The target is the Rho-binding antiterminator from Paraglaciecola sp.

Target sequence: MISCEYYDYIEVACMYGYTIKLTLKSGASVLGTAVDTSRNEQSDECIKMKVDDNHMLVTLNSITTMHVLDNYAQFKVVNFK

Starting nanobody, numbered sequentially along the chain: QVQLQESGGGLVQAGGSLRLSCAASGSLFLALTFDWDRQAPGKQRELVATIKGPGETDYADSVKGRFTISRDNAKNTVYLQMNSLKPEDTAVYYCNASKRRFGRERENYWGQGTQVTVSS

The two are predicted to dock like this:
């Protein structure tokens, strides 16, 4: 379970439209623009990413780290551990 | 969870200026959208101004050009600069902070209000 404070960082990334790199528990990475938050069909909490010209949902529980790539952002790294 | 402290109200003559402050704590400030509302005696509450996290603003027609909402993310504070005040601006002014969670309705947090009185 991800603590409530991490949700605020995800919402900020979406509100400000940050370019982010998500590192997943699988070891894979997702690089794209944070767009919105939503739930998938299993009611899992997700972040909606724009990757190239496509959208995808990433479950919050699958994320280990979020890197913010925009230089003007007020935070750069969030560890979800 | 979010706590808001309003200040800056008072008595001022028509044509004068006041600056209201709303200091926020208890949540990531960047995640919050802020509104200033006002309520005069016997009247319905009126939305005065809005500022979103990234800085987008909106105003009620009755205050456009006279009031300016701003935010200082380093001080976790939102301001309402009120210029060219009129007696009809007399009201209790309320700060509201809100944030969204996963497509649900926004969570709202209210301050206690600060009285602004504009004399003729």
């Amino acid at each position: 379970m991800i603590s409530c404070e991490y949700y605020d960082y995800i919402e900020v990334a979406c509100m400000y439209g940050y370019t982010i790199k998500l590192t997943l528990k699988s070891g894979a990475s997702v690089l794209g623009t944070a767009v919105d938050t939503s739930r998938n069909e299993q009611s899992d909490e997700c972040i909606k990413m724009k990757v190239d010209d496509n959208h995808m949902l990433v479950t919050l529980n699958s994320i280990t780290t979020m890197h913010v790539l925009d230089n003007y952002a007020q935070f750069k790294v969030v560890n979800f551990k | 969870q979010v706590q808001l402290q309003e200040s800056g109200g008072g008595l001022v003559q028509a044509g004068g200026s006041l600056r209201l402050s709303c200091a926020a704590s208890g949540s990531l400030f960047l995640a919050l959208t802020f509104d200033w509302d006002r309520q005069a005696p016997g009247k319905q509450r009126e939305l005065v101004a809005t500022i979103k996290g990234p800085g987008e603003t909106d105003y009620a027609d009755s205050v456009k050009g006279r009031f300016t909402i701003s935010r200082d993310n380093a001080k976790n504070t939102v301001y309402l600069q009120m210029n060219s005040l009129k007696p009809e601006d007399t009201a209790v002014y309320y700060c509201n902070a809100s944030k969204r969670r996963f497509g649900r309705e926004r969570e709202n947090y209210w301050g206690q209000g600060t009285q602004v009185t504009v004399s003729s």

All structures and binding effects here come from computation, and none has been measured.

The first step makes three changes in the binder's CDR3: K99R, R100K and G103R. Set against the starting design, our first baseline, the variant's predicted affinity comes out behind. In the baseline, Lys99 forms a salt bridge with the target's Asp8, Arg100 bridges to its Glu11 and Asp36, and Gly103 grazes its Thr37. The variant has no reliable modelled pose. Swapping lysine and arginine preserves charge but alters reach and hydrogen-bonding geometry, which may matter here, though the new bulk at 103 could equally be responsible.

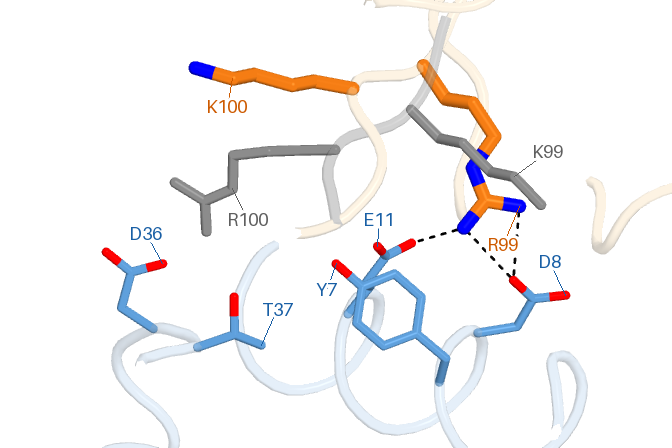
K99R and R100K near the target's Tyr7, Asp8, Glu11, Asp36 and Thr37, with old side chains gray, new ones orange and target residues blue. The close-ups each come from a single predicted structure, whose polar contacts are dashed; the discussion ignores those that don't recur across predictions.

Next come L28W and T33I in CDR1, together with R106I in CDR3. This variant has higher predicted affinity than the baseline and replaces it. The binder's Leu28 lay against Asp8, Tyr9 and Val12 on a target helix. Tryptophan keeps all three, and its broad indole ring also reaches a target loop, packing on Phe75 and hydrogen bonding to Gln74. The binder's Ile33 just brushes the target's Met15, and position 106 makes no lasting contact either way. Hydrogen bonds from the binder's Ser27 and Gly53 disappear, as does the Arg100 bridge to the target's Glu11. Trp28 is the likeliest source of the gain, but the three changes arrive together.

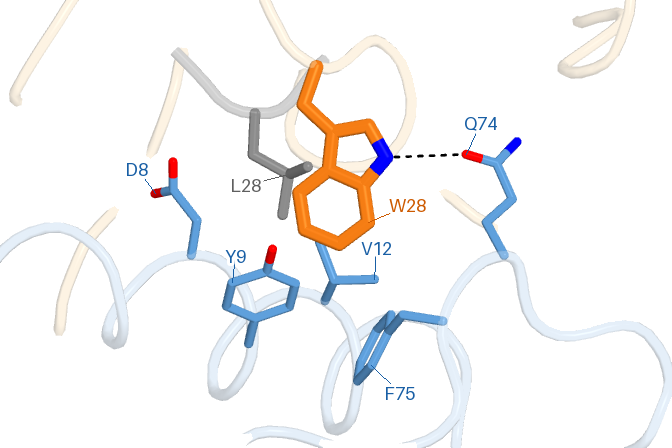
L28W beside the target's Asp8, Tyr9, Val12, Gln74 and Phe75.

Carrying P54L in CDR2, the binder is predicted to be about as strong as the baseline. Proline and leucine both rest on the target's Tyr16, so either nonpolar side chain seems adequate. A new hydrogen bond from the binder's Arg71 to that tyrosine brings no clear benefit, and Pro54 stays.

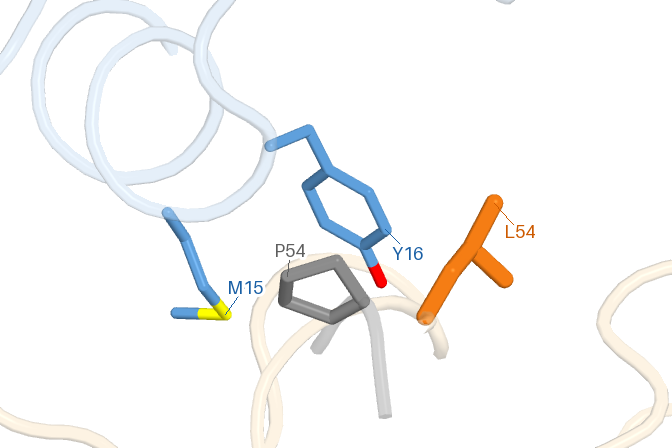
P54L beside the target's Met15 and Tyr16.

With W28I, I33N and G103D together, the baseline is expected to remain the better binder. The binder's Ile28 still meets the target's Asp8 and Tyr9 but loses Val12, Gln74 and Phe75. Asn33, like the isoleucine before it, only skims the target's Met15. Asp103 gains a salt bridge to the target's Arg39, and the binder's Arg100 gains bridges to Glu11 and Asp36, while its CDR3 neighbors give up some contacts. The added charge pairs may not make up for the lost ring, although this step cannot separate the effects.

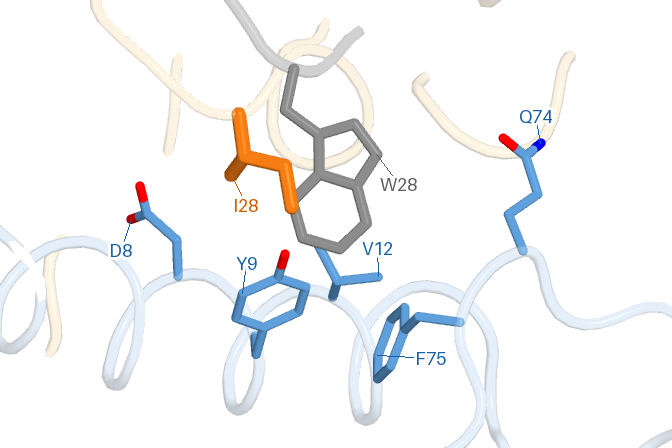
W28I beside the target's Asp8, Tyr9, Val12, Gln74 and Phe75.

The F102I variant, changed in CDR3, appears to have lower predicted affinity than the baseline. The binder's Phe102 spreads across the target's Tyr7, Thr37, Ser38, Glu45 and Leu60, a patch where helix and strand residues meet. Isoleucine loses Thr37 and Leu60, and over in CDR1, Trp28 drops its hydrogen bond to the target's Gln74. Being hydrophobic seems insufficient at 102, where a flat ring covers more of the patch.

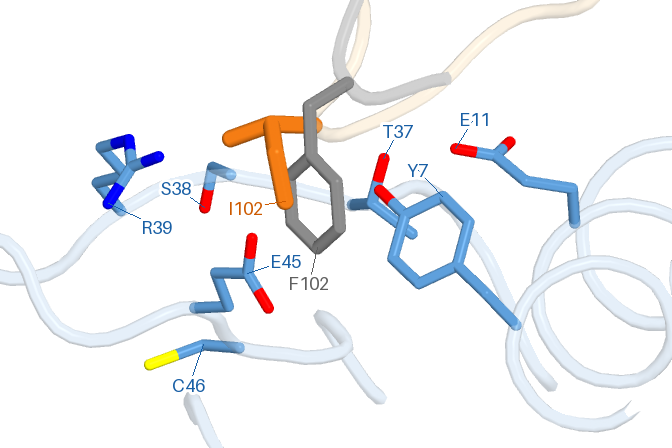
F102I among the target's Tyr7, Glu11, Thr37, Ser38, Arg39, Glu45 and Cys46.

With G53F in CDR2, predicted affinity comes out far behind the baseline's. The binder's Gly53 sits at the edge of the target's Met15 and Tyr16, hardly touching them. With phenylalanine there, no convincing pose emerges. A large, rigid ring may not fit so close to the helix, but there are no contacts to confirm this.

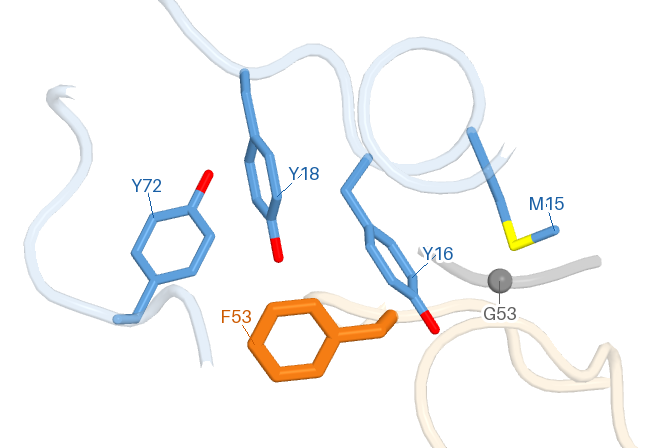
G53F near the target's Met15, Tyr16, Tyr18 and Tyr72.

For E105R in CDR3, predicted affinity is higher than the baseline's, and the change is carried forward. Neither side chain makes steady contact with the target, so there is no direct explanation. Elsewhere, the binder's Ala31 settles against the target's Asp8, Ile33 packs on Met15, and Arg100 recovers its bridge to Glu11. Reversing the charge might suit this acidic face from a distance, or it might shift the loop.

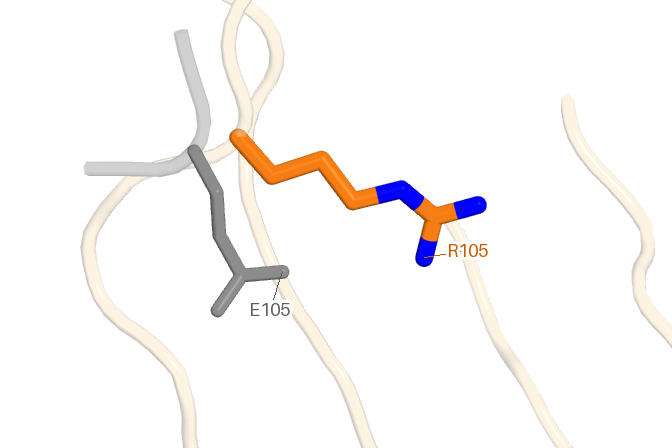
E105R, with no target residue close enough to be drawn.

Carrying A31T, P54T and R101L, one in each CDR, the binder is predicted to be much weaker than the baseline. Its Ala31 had packed on the target's Asp8 and its Pro54 on Tyr16, while Arg101 lay against Tyr7 and formed a salt bridge with Asp8. The variant cannot be placed on the target with confidence. Leucine cannot replace that charge pair, and threonine may be awkward at either of the other sites, so the blame remains unassigned.

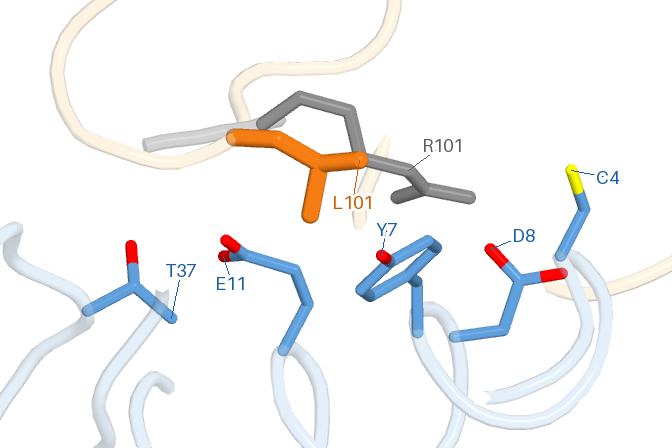
R101L near the target's Cys4, Tyr7, Asp8, Glu11 and Thr37.

If L30F is made in CDR1, the variant is expected to roughly match the baseline. Like leucine, phenylalanine packs on the target's Val12, Tyr16 and Gln74, and it adds a backbone hydrogen bond to Tyr16. CDR2 picks up contacts too, but the binder's Trp28 loses its hydrogen bond, and Ala31 and Ile33 lose their packing. The trade looks even, and Leu30 stays.

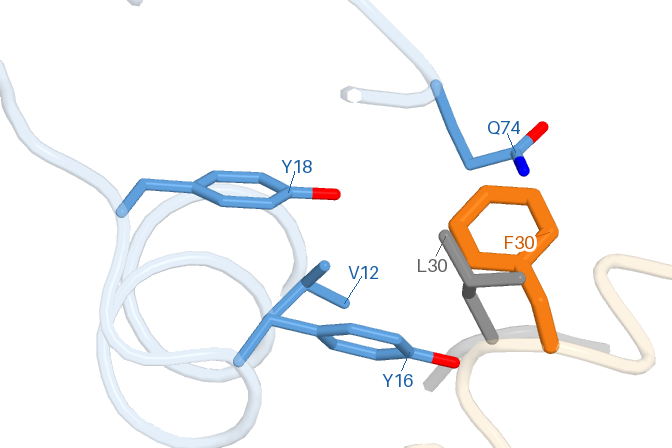
L30F beside the target's Val12, Tyr16, Tyr18 and Gln74.

The F102T variant's computed affinity is far lower than the baseline's. Threonine keeps the backbone hydrogen bonds to the target's Glu11 and Thr37 and adds a hydrogen bond to Glu45. However, it gives up the ring's packing on Tyr7, Glu45 and Leu60. A small polar side chain apparently leaves too much of this patch uncovered, and it fares worse than isoleucine did.

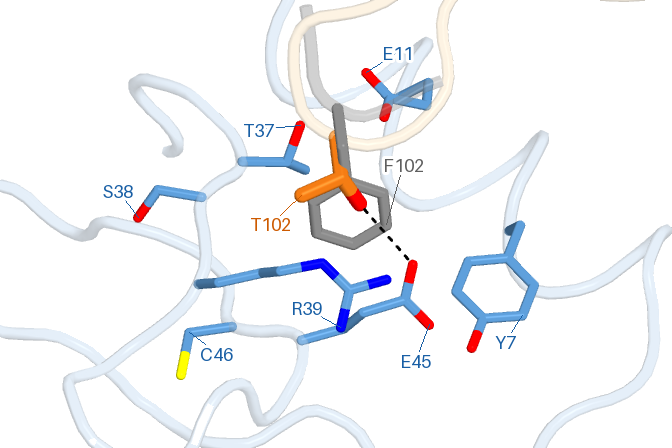
F102T among the target's Tyr7, Glu11, Thr37, Ser38, Arg39, Glu45 and Cys46.

Set against the baseline, W28P comes out far behind in predicted affinity. Where tryptophan spanned the target's helix and the loop holding Gln74 and Phe75, proline only grazes Asp8. The binder's Ile33 also comes away from the target's Met15. This single change supports the importance of Trp28, though proline may also distort CDR1 by constraining its backbone.

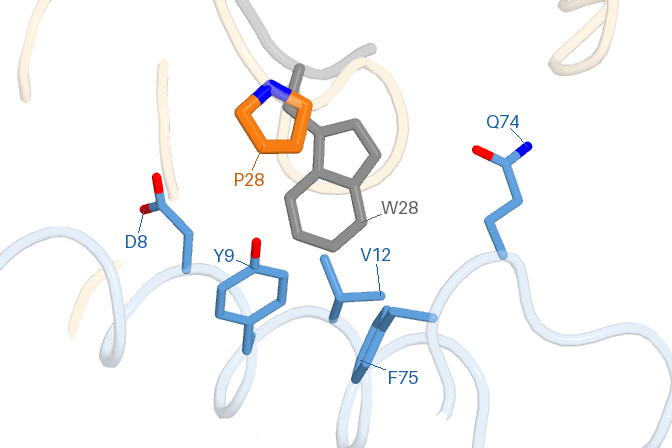
W28P beside the target's Asp8, Tyr9, Val12, Gln74 and Phe75.

G53F is tried again, now on the baseline containing Arg105, and its predicted affinity is much lower. Glycine here only brushes the target's Tyr16, and phenylalanine once more leaves the complex without a trustworthy pose. The repeat suggests that the ring is a poor fit whichever charge sits at 105.

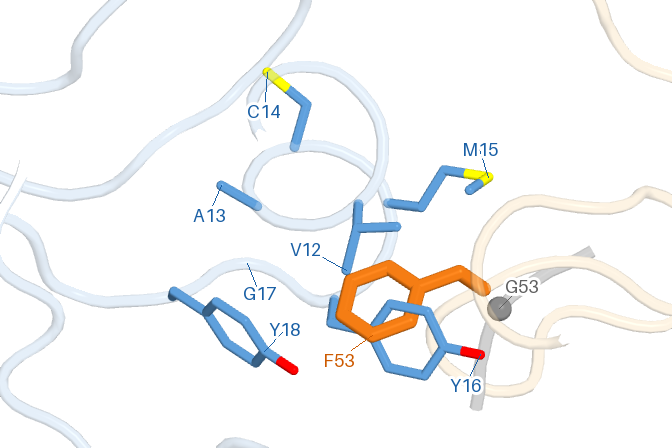
G53F, laid onto the earlier design's pose, near the target's Val12 through Tyr18.

Carrying F102W, the binder is probably weaker than the baseline, according to the prediction. Tryptophan packs on the same target residues as phenylalanine and adds hydrogen bonds to the backbone of Ser38 and Cys46, while losing the backbone bond to Thr37. The contacts alone do not account for the drop. Perhaps the larger ring fits only with some strain.

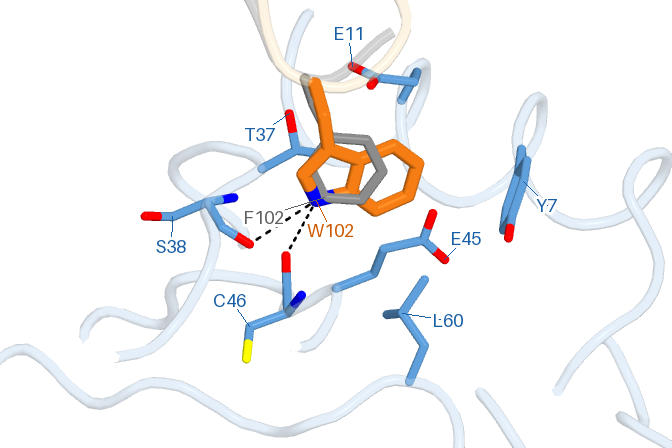
F102W among the target's Tyr7, Glu11, Thr37, Ser38, Glu45, Cys46 and Leu60.

With A31D in CDR1, the baseline is expected to remain the better binder by a wide margin. Alanine's methyl group packed on the target's Asp8. Aspartate reaches Val12 but puts a negative charge next to Asp8, and repulsion is the likely cost. The binder's Lys99 also stops packing on Asp8, and Trp28 loses its hydrogen bond to the target's Gln74.

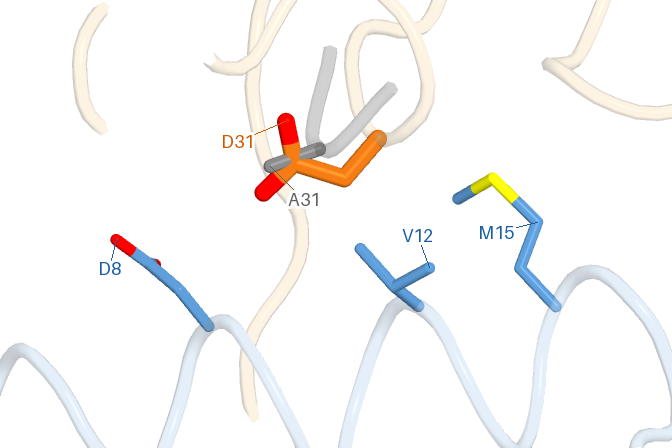
A31D beside the target's Asp8, Val12 and Met15.

The G53I variant's predicted affinity is higher than the baseline's, and it becomes the new baseline. Isoleucine packs on the target's Met15 and Tyr16, where glycine offered almost nothing, and the binder's Arg100 now leans on Met15 as well. There appears to be room here for a compact, branched hydrophobic side chain, even though phenylalanine was not accommodated.

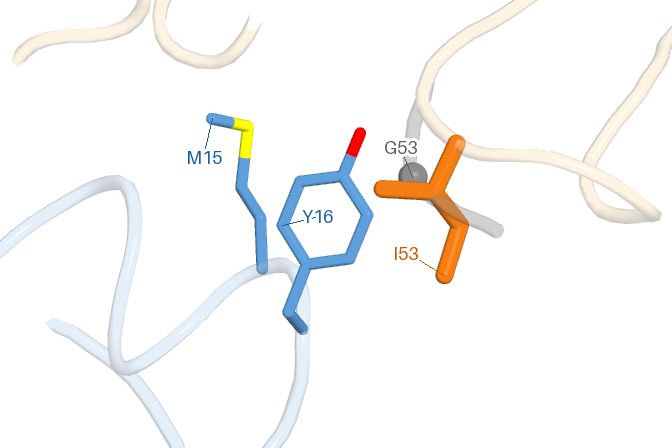
G53I beside the target's Met15 and Tyr16.

L30F is then made with Ile53 in place, and its predicted affinity comes out far behind the baseline's. The ring keeps the target's Val12 and Gln74 and gains a backbone hydrogen bond to Tyr16, but it trades packing on Tyr16 for Phe75. The binder's Trp28 loses both Phe75 and its bond to Gln74, and Ile33 loses the target's Met15. This change was neutral earlier, so Ile53 may have taken up space beside Tyr16 and pushed the ring into territory that Trp28 needs.

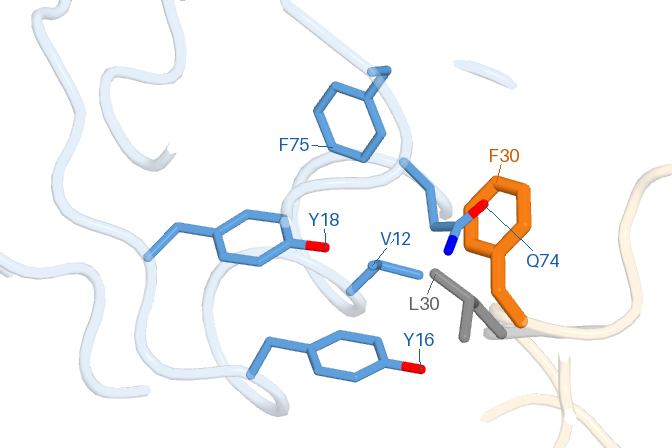
L30F beside the target's Val12, Tyr16, Tyr18, Gln74 and Phe75.

The best design overall carries L28W, T33I, G53I, E105R and R106I. It has a confidently modelled interface and is predicted to bind far better than the starting nanobody.

Final sequence: QVQLQESGGGLVQAGGSLRLSCAASGSWFLALIFDWDRQAPGKQRELVATIKIPGETDYADSVKGRFTISRDNAKNTVYLQMNSLKPEDTAVYYCNASKRRFGRRIENYWGQGTQVTVSS

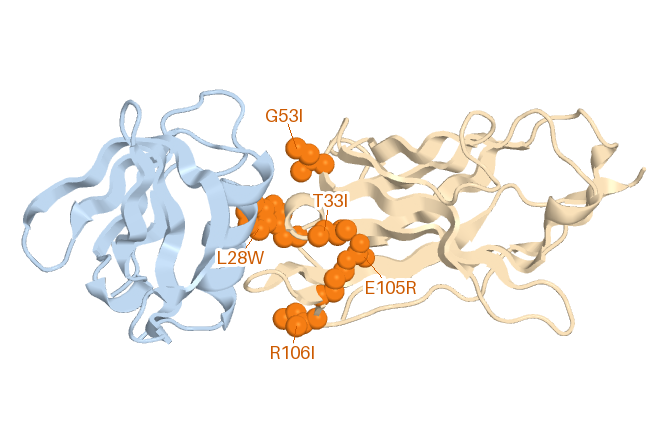
The final complex, with the target pale blue, the binder pale orange and side chains that differ from the start as orange spheres.

For this target, the predictions favor a binder that covers the helix from Tyr7 to Tyr16 with an aromatic anchor on either side. Tryptophan at binder position 28 links that helix to the target's Gln74 and Phe75. Phenylalanine at 102 covers the target's Tyr7 and neighboring strand residues, and does better than smaller side chains or tryptophan. Around the target's Val12, Met15 and Tyr16, moderate hydrophobic side chains are preferred: leucine at 30, isoleucine at 53, and proline or leucine at 54. The binder's Ile33 adds packing on Met15, though its own contribution is untested.

The target's Asp8, Glu11 and Asp36 are met by positive charge from the binder's Lys99, Arg100 and Arg101, with a small, neutral Ala31 beside Asp8. Arginine is also favored over glutamate at 105, despite making no steady contact. The predictions argue against an acid at 31, shrinking either aromatic anchor, and phenylalanine at 53, or at 30 once Ile53 is present. Extra hydrogen bonds and salt bridges do not make up for lost packing in these steps, so the modelled fit of the hydrophobic side chains is the first thing to protect.